Mutating a minibinder against the DUF3630 protein of Pseudoalteromonas phenolica

One tryptophan stands out in the patch where this minibinder sits, on a helix it shares with a phenylalanine, an isoleucine and two acids. The target is a DUF3630 domain-containing protein from Pseudoalteromonas phenolica, and the binder has 82 residues. Every verdict on binding below comes from a computed prediction about the interface, and the structures are models too; nothing was measured.

Target sequence: MTQITFNTEFKFLQIAPDFFPEADEFSFWGQIFLNHNTISILETSEGADRHQIRFCWQGQNFNLNFEHYSDSLWISSEGIEAELLLEPLQLFLLSTFS
Starting binder sequence: LPSSEYVATVYVPALQRLFDADAEEVERDDDTTTFKITYTDDNGETRTFYAKVKNIEGDKPRYAAAKILDTGGEVLVRVRAA

Backbone model:
């Protein structure tokens, strides 16, 4: 079961799946993770030191980030209006897990 | 693992749709396994592709990109032990 925690101090969503993707699997994993009718994937970034999927939800932009050295997955917001949507986004994503 | 002990999920980015799929191992080498993946689309059409993934260990799923044989349509696949 994937866990999502809102970090109130630094304003991001920490994501902990049962199995972390490997670096070359992140883009595939992330597109499936974000597959919801209300989420639009804007772009993906795969390089040696950048693993990112940029997406739109409720008119605001976010980044799903992965760092394979630390097995860290998190969602960051683009700007203050998006930041205010992080907690609603957490609840939405948790509500879609089956 | 016994034959027919794999399950797959197909993601079609152009449709933003997930489909349950059958996965049949057809080839395995030291590092990778090739699966024949078959799913039924929204029109009832059987779609088939081959996907090469890293060898499945325990419950850990594996991911790859592939193209549907007859259309060339792009898909992503997740394969795991049943």
């Amino acid at each position: 079961m994937t866990q999502i925690t809102f970090n109130t101090e630094f304003k991001f969503l920490q994501i902990a799946p049962d199995f972390f993707p490997e670096a070359d699997e992140f883009s595939f994993w992330g597109q499936i993770f974000l597959n919801h009718n209300t989420i639009s994937i804007l772009e993906t970034s795969e390089g040696a030191d950048r693993h990112q999927i940029r997406f739109c939800w409720q008119g605001q932009n976010f980044n799903l980030n992965f760092e394979h050295y630390s097995d860290s997955l998190w969602i960051s917001s683009e700007g203050i209006e998006a930041e205010l949507l992080l907690e609603p986004l957490q609840l939405f994503l948790l509500s879609t897990f089956s | 693992l016994p034959s027919s002990e794999y399950v797959a999920t197909v993601y079609v980015p152009a449709l933003q749709r997930l489909f349950d799929a059958d996965a049949e191992e057809v080839e395995r080498d030291d590092d990778t396994t090739t699966f024949k993946i078959t799913y039924t689309d929204d029109n009832g059409e059987t779609r088939t592709f081959y996907a090469k993934v890293k060898n499945i260990e325990g419950d850990k799923p594996r991911y790859a990109a592939a193209k549907i044989l007859d259309t060339g349509g792009e898909v992503l696949v997740r394969v795991r032990a049943a």

The tryptophan is W29 of the target. Its helix also offers D24, E25, F28, Q31 and I32. A loop on one side presents F19, F20, P21 and E22, and one on the other side presents N35 and N37. The site is therefore greasy in the middle, acidic along one edge and polar at the far end.

In the starting model, binder Y63 on strand 5 lay against E25, F28, W29 and I32, and its backbone hydrogen-bonded to E25. Binder A65 and L76 covered F28, with L76 also reaching Q31. Binder K54, K60 and R62 formed salt bridges with the acids, while D59, K60 and P61 met F19. Binder Y11 touched Q31, I32 and N35. Each variant below was compared with the baseline, meaning the best design up to that point.

The first variant carried a single mutation, Q16I, on strand 2 of the binder. Predicted binding was reduced. Q16 had made only light contact with target N35 and I39, and the variant's modelled complex was too uncertain to show what I16 did instead. A likely reason is that isoleucine gave up a polar amide beside the polar N35. The baseline kept Q16.

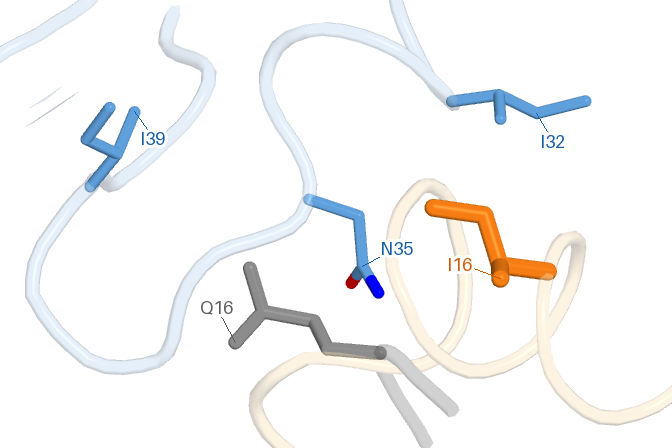
Q16I laid onto the earlier design's pose, near target I32, N35 and I39, with the old side chain gray, the new one orange and the target's residues blue. These views use one predicted model apiece and draw its polar contacts as dashes; some don't hold up in repeat predictions, and the text doesn't count them.

Q16W was then combined with Y63E, on strands 2 and 5. Predicted binding was reduced, and the baseline stayed as it was. Y63 had been the binder's broadest contact, covering E25, F28, W29 and I32. Glutamate is not aromatic and would bring a negative charge close to E25, which probably hurt. The placement of both new side chains was unreliable, and the pair cannot be separated.

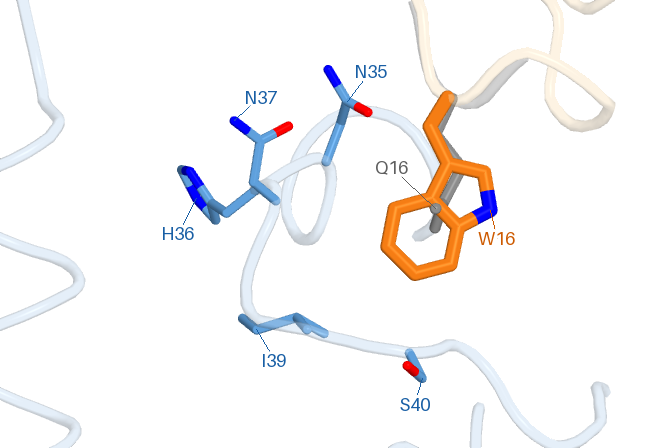
Q16W laid onto the earlier design's pose, with target N35, H36, N37, I39 and S40.

Another variant paired L18F on strand 2 with L76Y on strand 6. It too had reduced predicted binding and was not kept. L18 had lightly touched I32 and N35, and L76 had rested on F28 and Q31. Both new residues were larger and aromatic, so they may have been too bulky for the space, but the model gave no trustworthy view of their contacts.

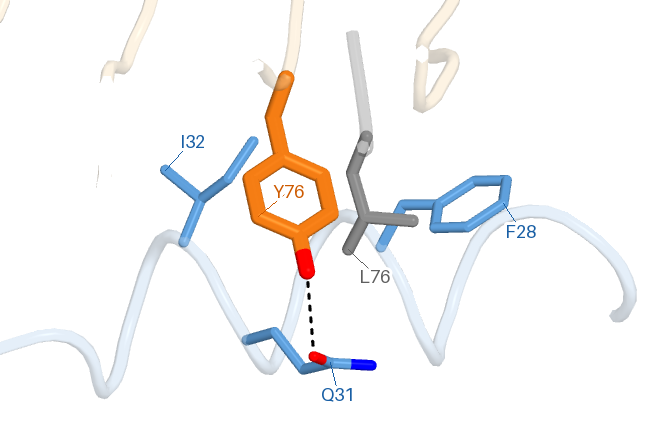
L76Y, with target F28, Q31 and I32.

K60R, in the loop before strand 5, was tested with L76P on strand 6. Predicted binding improved, and both mutations entered the baseline. K60 had touched F19 and paired with E22. R60 kept F19 and exchanged the salt bridge for a side-chain hydrogen bond to the backbone of F20. P76 held on to F28 and Q31 and added I32. Elsewhere L18 gained N35, K54 gained a closer contact with E22, and Y11 lost I32. The gain plausibly reflects arginine's greater capacity for hydrogen bonding, but it belongs to the pair.

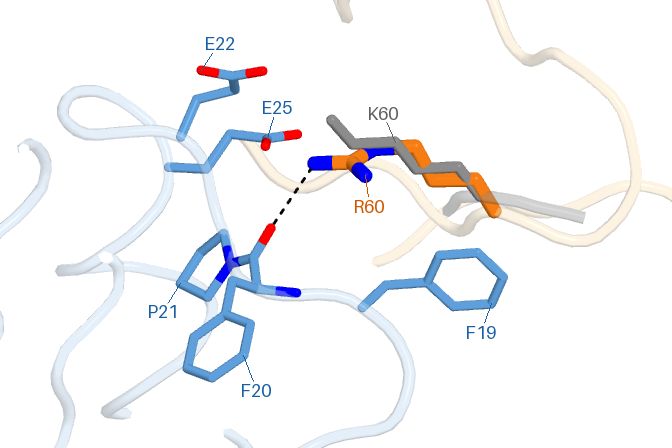
K60R, with target F19, F20, P21, E22 and E25.

With R60 in place, R60E was made together with R78K on strand 6. Predicted binding was strongly reduced, so R60 and R78 remained. R60 had been in contact with F19 and the backbone of F20, while R78 had only brushed I32. The new contacts could not be read with confidence. The probable problem was a negative charge placed near the acids E22 and E25; R78K preserved its charge, though its share in the loss is unknown.

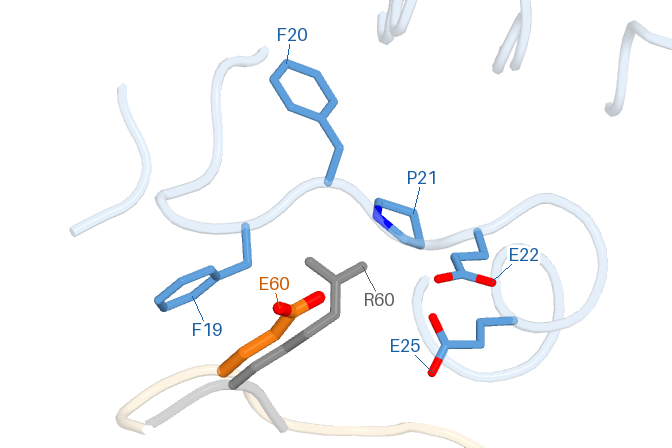
R60E, with target F19, F20, P21, E22 and E25.

Y50R on strand 4 and A65S on strand 5 were introduced together. This variant had improved predicted binding and became the baseline. Position 50 had no lasting contact with the target before or after. S65 still lay against F28, just as A65 had. The listed contacts therefore do not explain the improvement, nor do they show which mutation mattered.

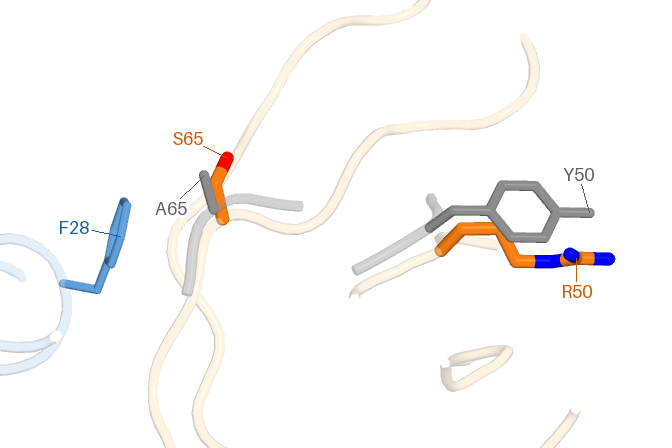
A65S and Y50R, with target F28.

I68D, also on strand 5, was made alone. Predicted binding improved, and D68 was carried forward. Neither I68 nor D68 made a lasting contact with the target, so the effect must have been indirect, and the contacts do not reveal its cause.

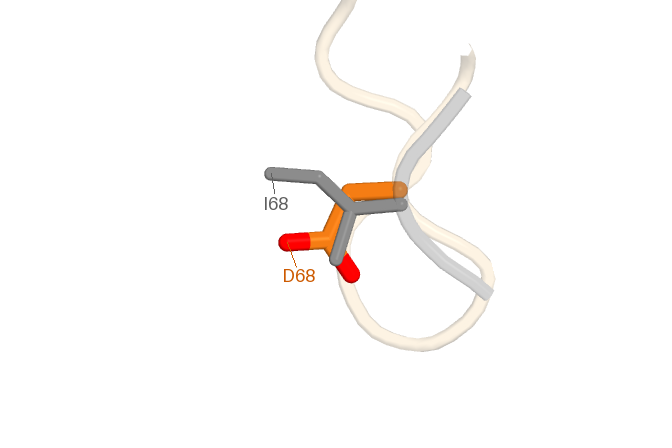
I68D, with no target residue close enough to be drawn.

R60K and P76L, made together, put the starting residues back at both positions. Predicted binding was strongly reduced, and the baseline kept R60 and P76. K60 regained its salt bridge with E22 and stayed on F19, but the hydrogen bond to the backbone of F20 was gone. L76 still covered F28 and Q31 but no longer I32, and K54 lost its close contact with E22, though not its salt bridge. The result agrees with the earlier test of this pair, and it suggests that a salt bridge at position 60 did not make up for the other losses.

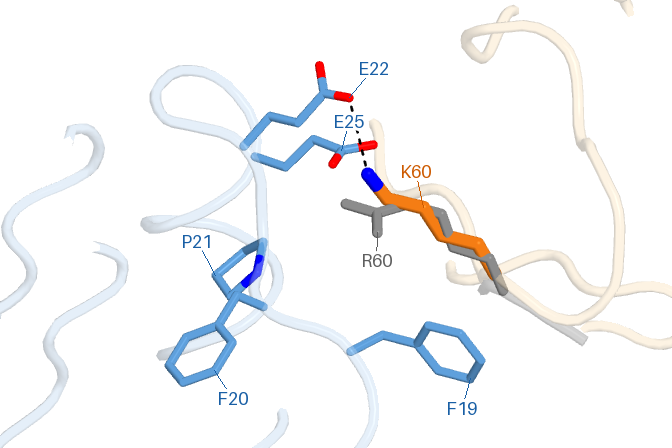
R60K, with target F19, F20, P21, E22 and E25.

Y11V on strand 1 was combined with A14S in a nearby loop. Predicted binding improved, and both were carried forward. Y11 had rested on Q31 and N35, whereas the smaller V11 only grazed I32 and N35. Residue 14 had no lasting contact either way. Direct contact thus shrank while the prediction rose, which the contacts leave unexplained.

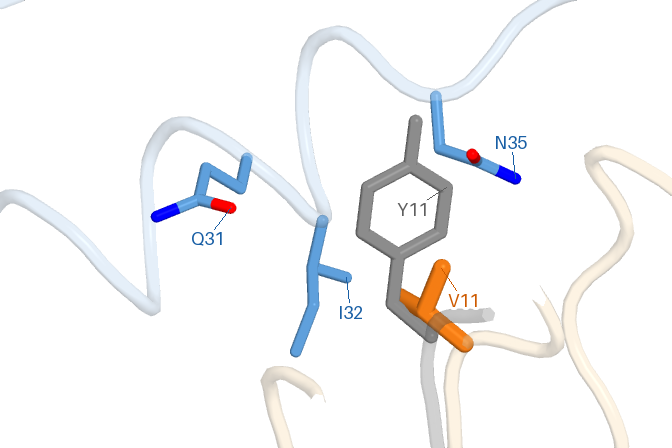
Y11V, with target Q31, I32 and N35.

Two neighbours on strand 5 were changed in the variant Y63P with A64N. Predicted binding was strongly reduced, and the baseline was unchanged. Y63 had supplied both its aromatic ring, set among E25, F28, W29 and I32, and a backbone hydrogen bond to E25. Proline has no aromatic ring and no backbone N–H, so it was probably a poor substitute. A64 had only skimmed F28, and the new pose was too doubtful to assign any blame to N64.

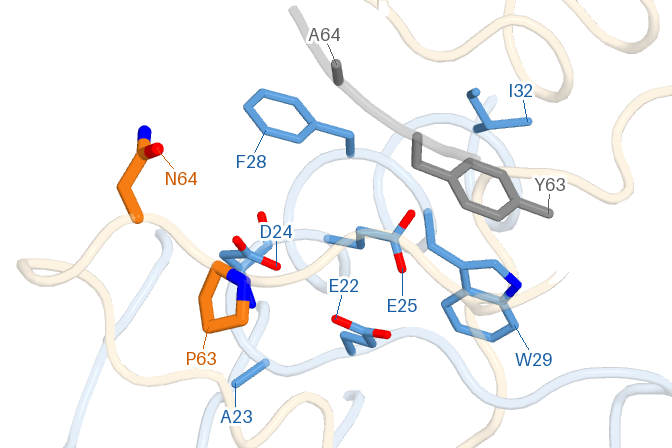
Y63P and A64N laid onto the earlier design's pose, with target E22, A23, D24, E25, F28, W29 and I32.

A64L and R78E followed as a pair, on strands 5 and 6. Predicted binding was strongly reduced, and neither was kept. The old residues had made slight contact only, A64 with F28 and R78 with I32. Leucine is much bulkier than alanine, and glutamate reversed a positive charge at a site rich in acids; either could have contributed, but no dependable new contacts were available to decide.

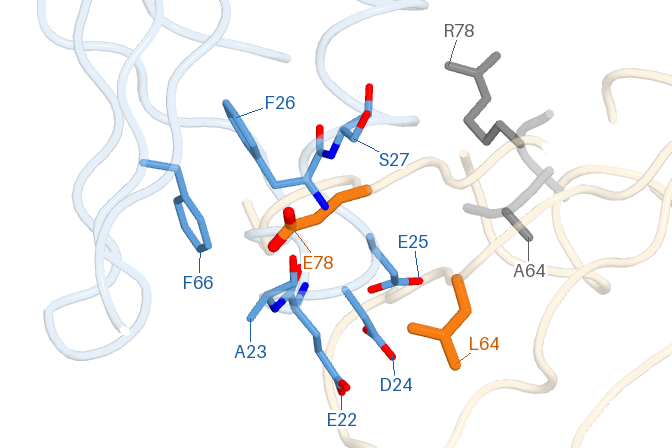
R78E and A64L laid onto the earlier design's pose, with target E22, A23, D24, E25, F26, S27 and F66.

V11I changed strand 1 by a single methylene group. Predicted binding was strongly reduced, and V11 stayed. V11 had made light contact with I32 and N35, and I11 could not be placed reliably. Size alone is a weak explanation, because the larger Y11 had been present in earlier baselines. The contacts do not account for so large a drop.

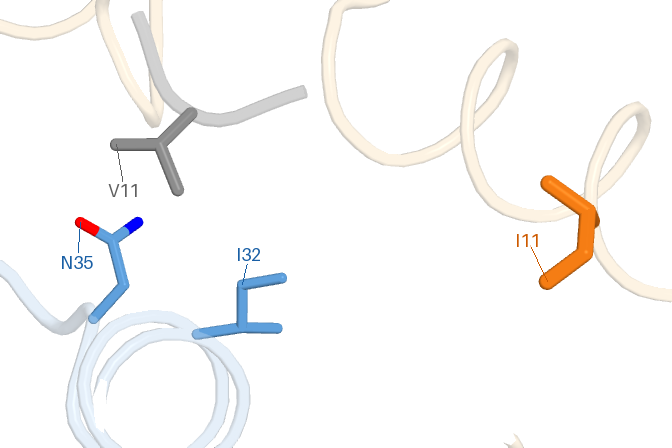
V11I laid onto the earlier design's pose, with target I32 and N35.

K54F on strand 4 was tested with A64S on strand 5. This variant's predicted binding was strongly reduced, and it was dropped. K54 had lain against E22 and formed salt bridges with E22 and D24. Phenylalanine has no charge to offer these acids, which is the likeliest cause, although A64S was present as well and the new contacts were unclear.

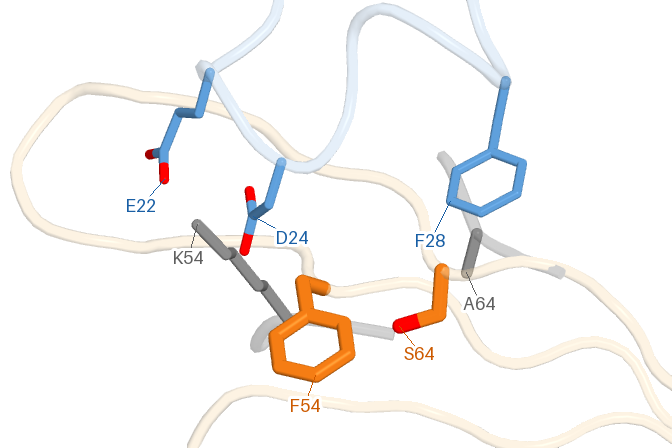
K54F and A64S laid onto the earlier design's pose, with target E22, D24 and F28.

L18W on strand 2 and R60Y in the loop formed another pair. Predicted binding was strongly reduced, leaving the baseline as before. W18 kept only a faint contact with N35, where L18 had covered both I32 and N35. Y60 stayed on F19 but lost the hydrogen bond to F20, and neighbouring D59 came away from F19. Tyrosine also lacked arginine's positive charge near E22, a probable handicap.

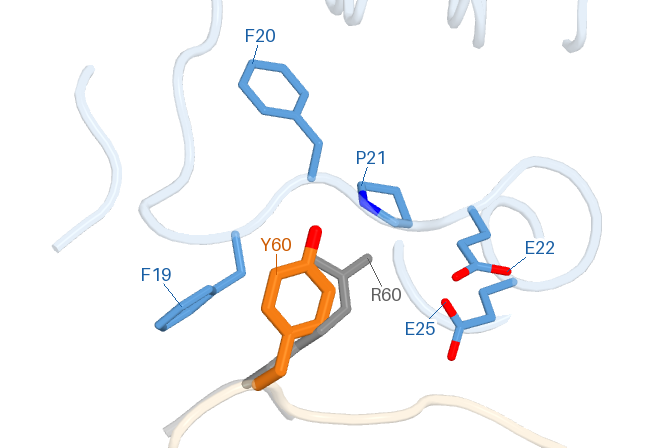
R60Y, with target F19, F20, P21, E22 and E25.

Q16P was combined with R60L. Predicted binding was reduced, and both original residues were retained. In this baseline the backbone of Q16 hydrogen-bonded to N35; P16 lost that bond and met N37 instead. L60 kept F19 but, being nonpolar, could not replace the side-chain hydrogen bond to F20. D59 also lost F19. The loss of polar contacts at both ends of the site probably mattered.

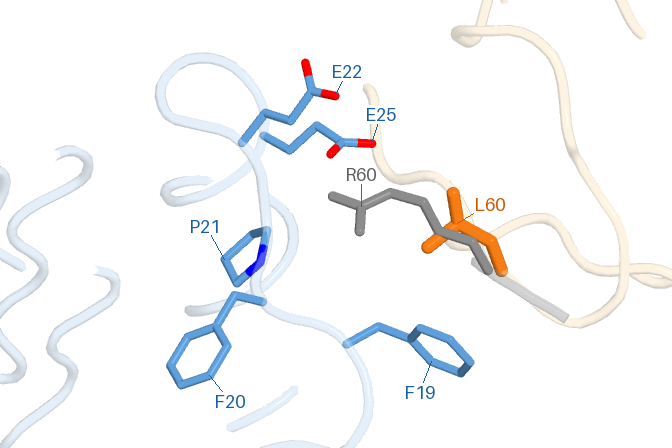
R60L, with target F19, F20, P21, E22 and E25.

R60Y appeared again, this time with R17H on strand 2. Predicted binding was reduced, and the baseline held. Here Y60 kept both F19 and the hydrogen bond to the backbone of F20, and H17 touched N35 as lightly as R17 had. K54, however, lost its close contact with E22. Since Y60 matched the listed contacts of R60, the missing positive charge near E22 may be part of the reason.

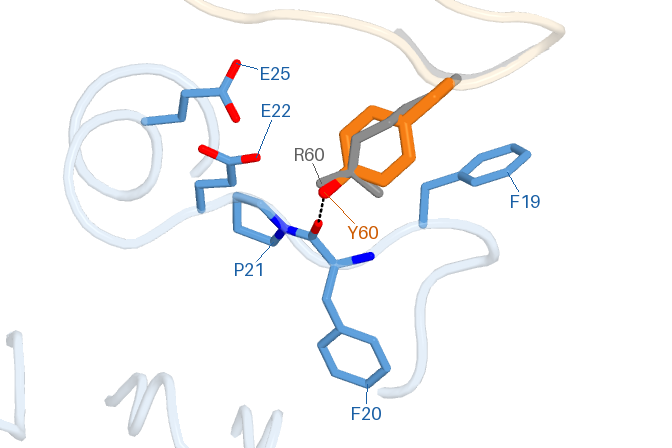
R60Y, with target F19, F20, P21, E22 and E25.

R17K and R60K both exchanged arginine for lysine. Predicted binding was strongly reduced, and neither was adopted. The binder's modelled pose shifted: K60 no longer held F19 or F20, K17 lost the faint touch on N35, and K54 lost E22 entirely, salt bridge included. Lysine kept the charge at both positions, so charge alone was evidently not enough.

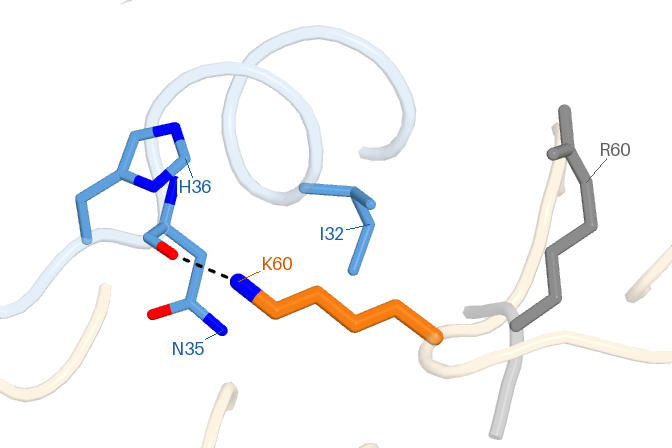
R60K, with the old binder laid onto the new pose and target I32, N35 and H36.

The best design was therefore the baseline carrying Y11V, A14S, Y50R, K60R, A65S, I68D and L76P. Its predicted binding was greatly improved over the start, and its modelled interface was confident.

Final binder sequence: LPSSEYVATVVVPSLQRLFDADAEEVERDDDTTTFKITYTDDNGETRTFRAKVKNIEGDRPRYASAKDLDTGGEVPVRVRAA

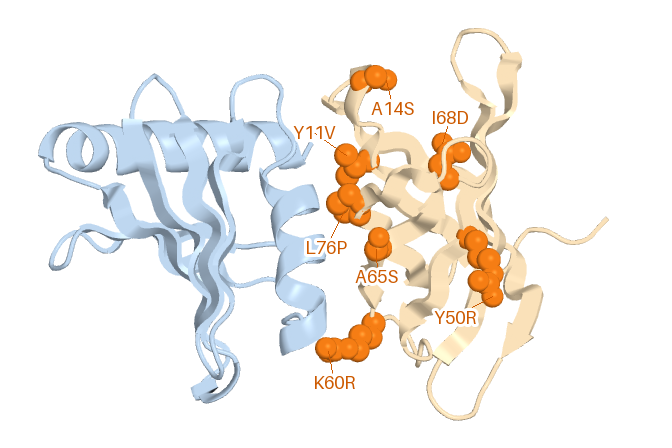
The whole final complex, with the target pale blue, the binder pale orange and the side chains that differ from the start shown as orange spheres.

For this target, the predictions favored a binder with an aromatic centre, positive charge along the acidic edge and modest side chains around them. Y63 was the centre, set against E25, F28, W29 and I32; glutamate and proline there both came with losses, though always beside a second mutation. K54 and R62 faced the acids E22, D24 and E25. Replacing K54 with phenylalanine accompanied a large loss, while R62 was never tested.

Position 60 favored arginine, which joined F19 to the backbone of F20. Lysine, glutamate, tyrosine and leucine all did worse there, but each was tested with a partner. Proline at position 76, over F28, Q31 and I32, was favored over leucine only in tandem with R60, and tyrosine did no better than leucine.

On strand 2, Q16 was best left alone: isoleucine failed by itself, and tryptophan and proline failed in pairs. L18 was also favored over phenylalanine and tryptophan, again in pairs. Small residues suited positions 64 and 65, but A64 did not tolerate even serine in the one pair that tried it. V11 was sensitive for reasons the contacts do not show, and I68D was a reminder that a residue away from the target can still change the prediction.

The things to avoid were negative charge near E22 and E25, bulk on strand 2, and the loss of the aromatic ring at position 63.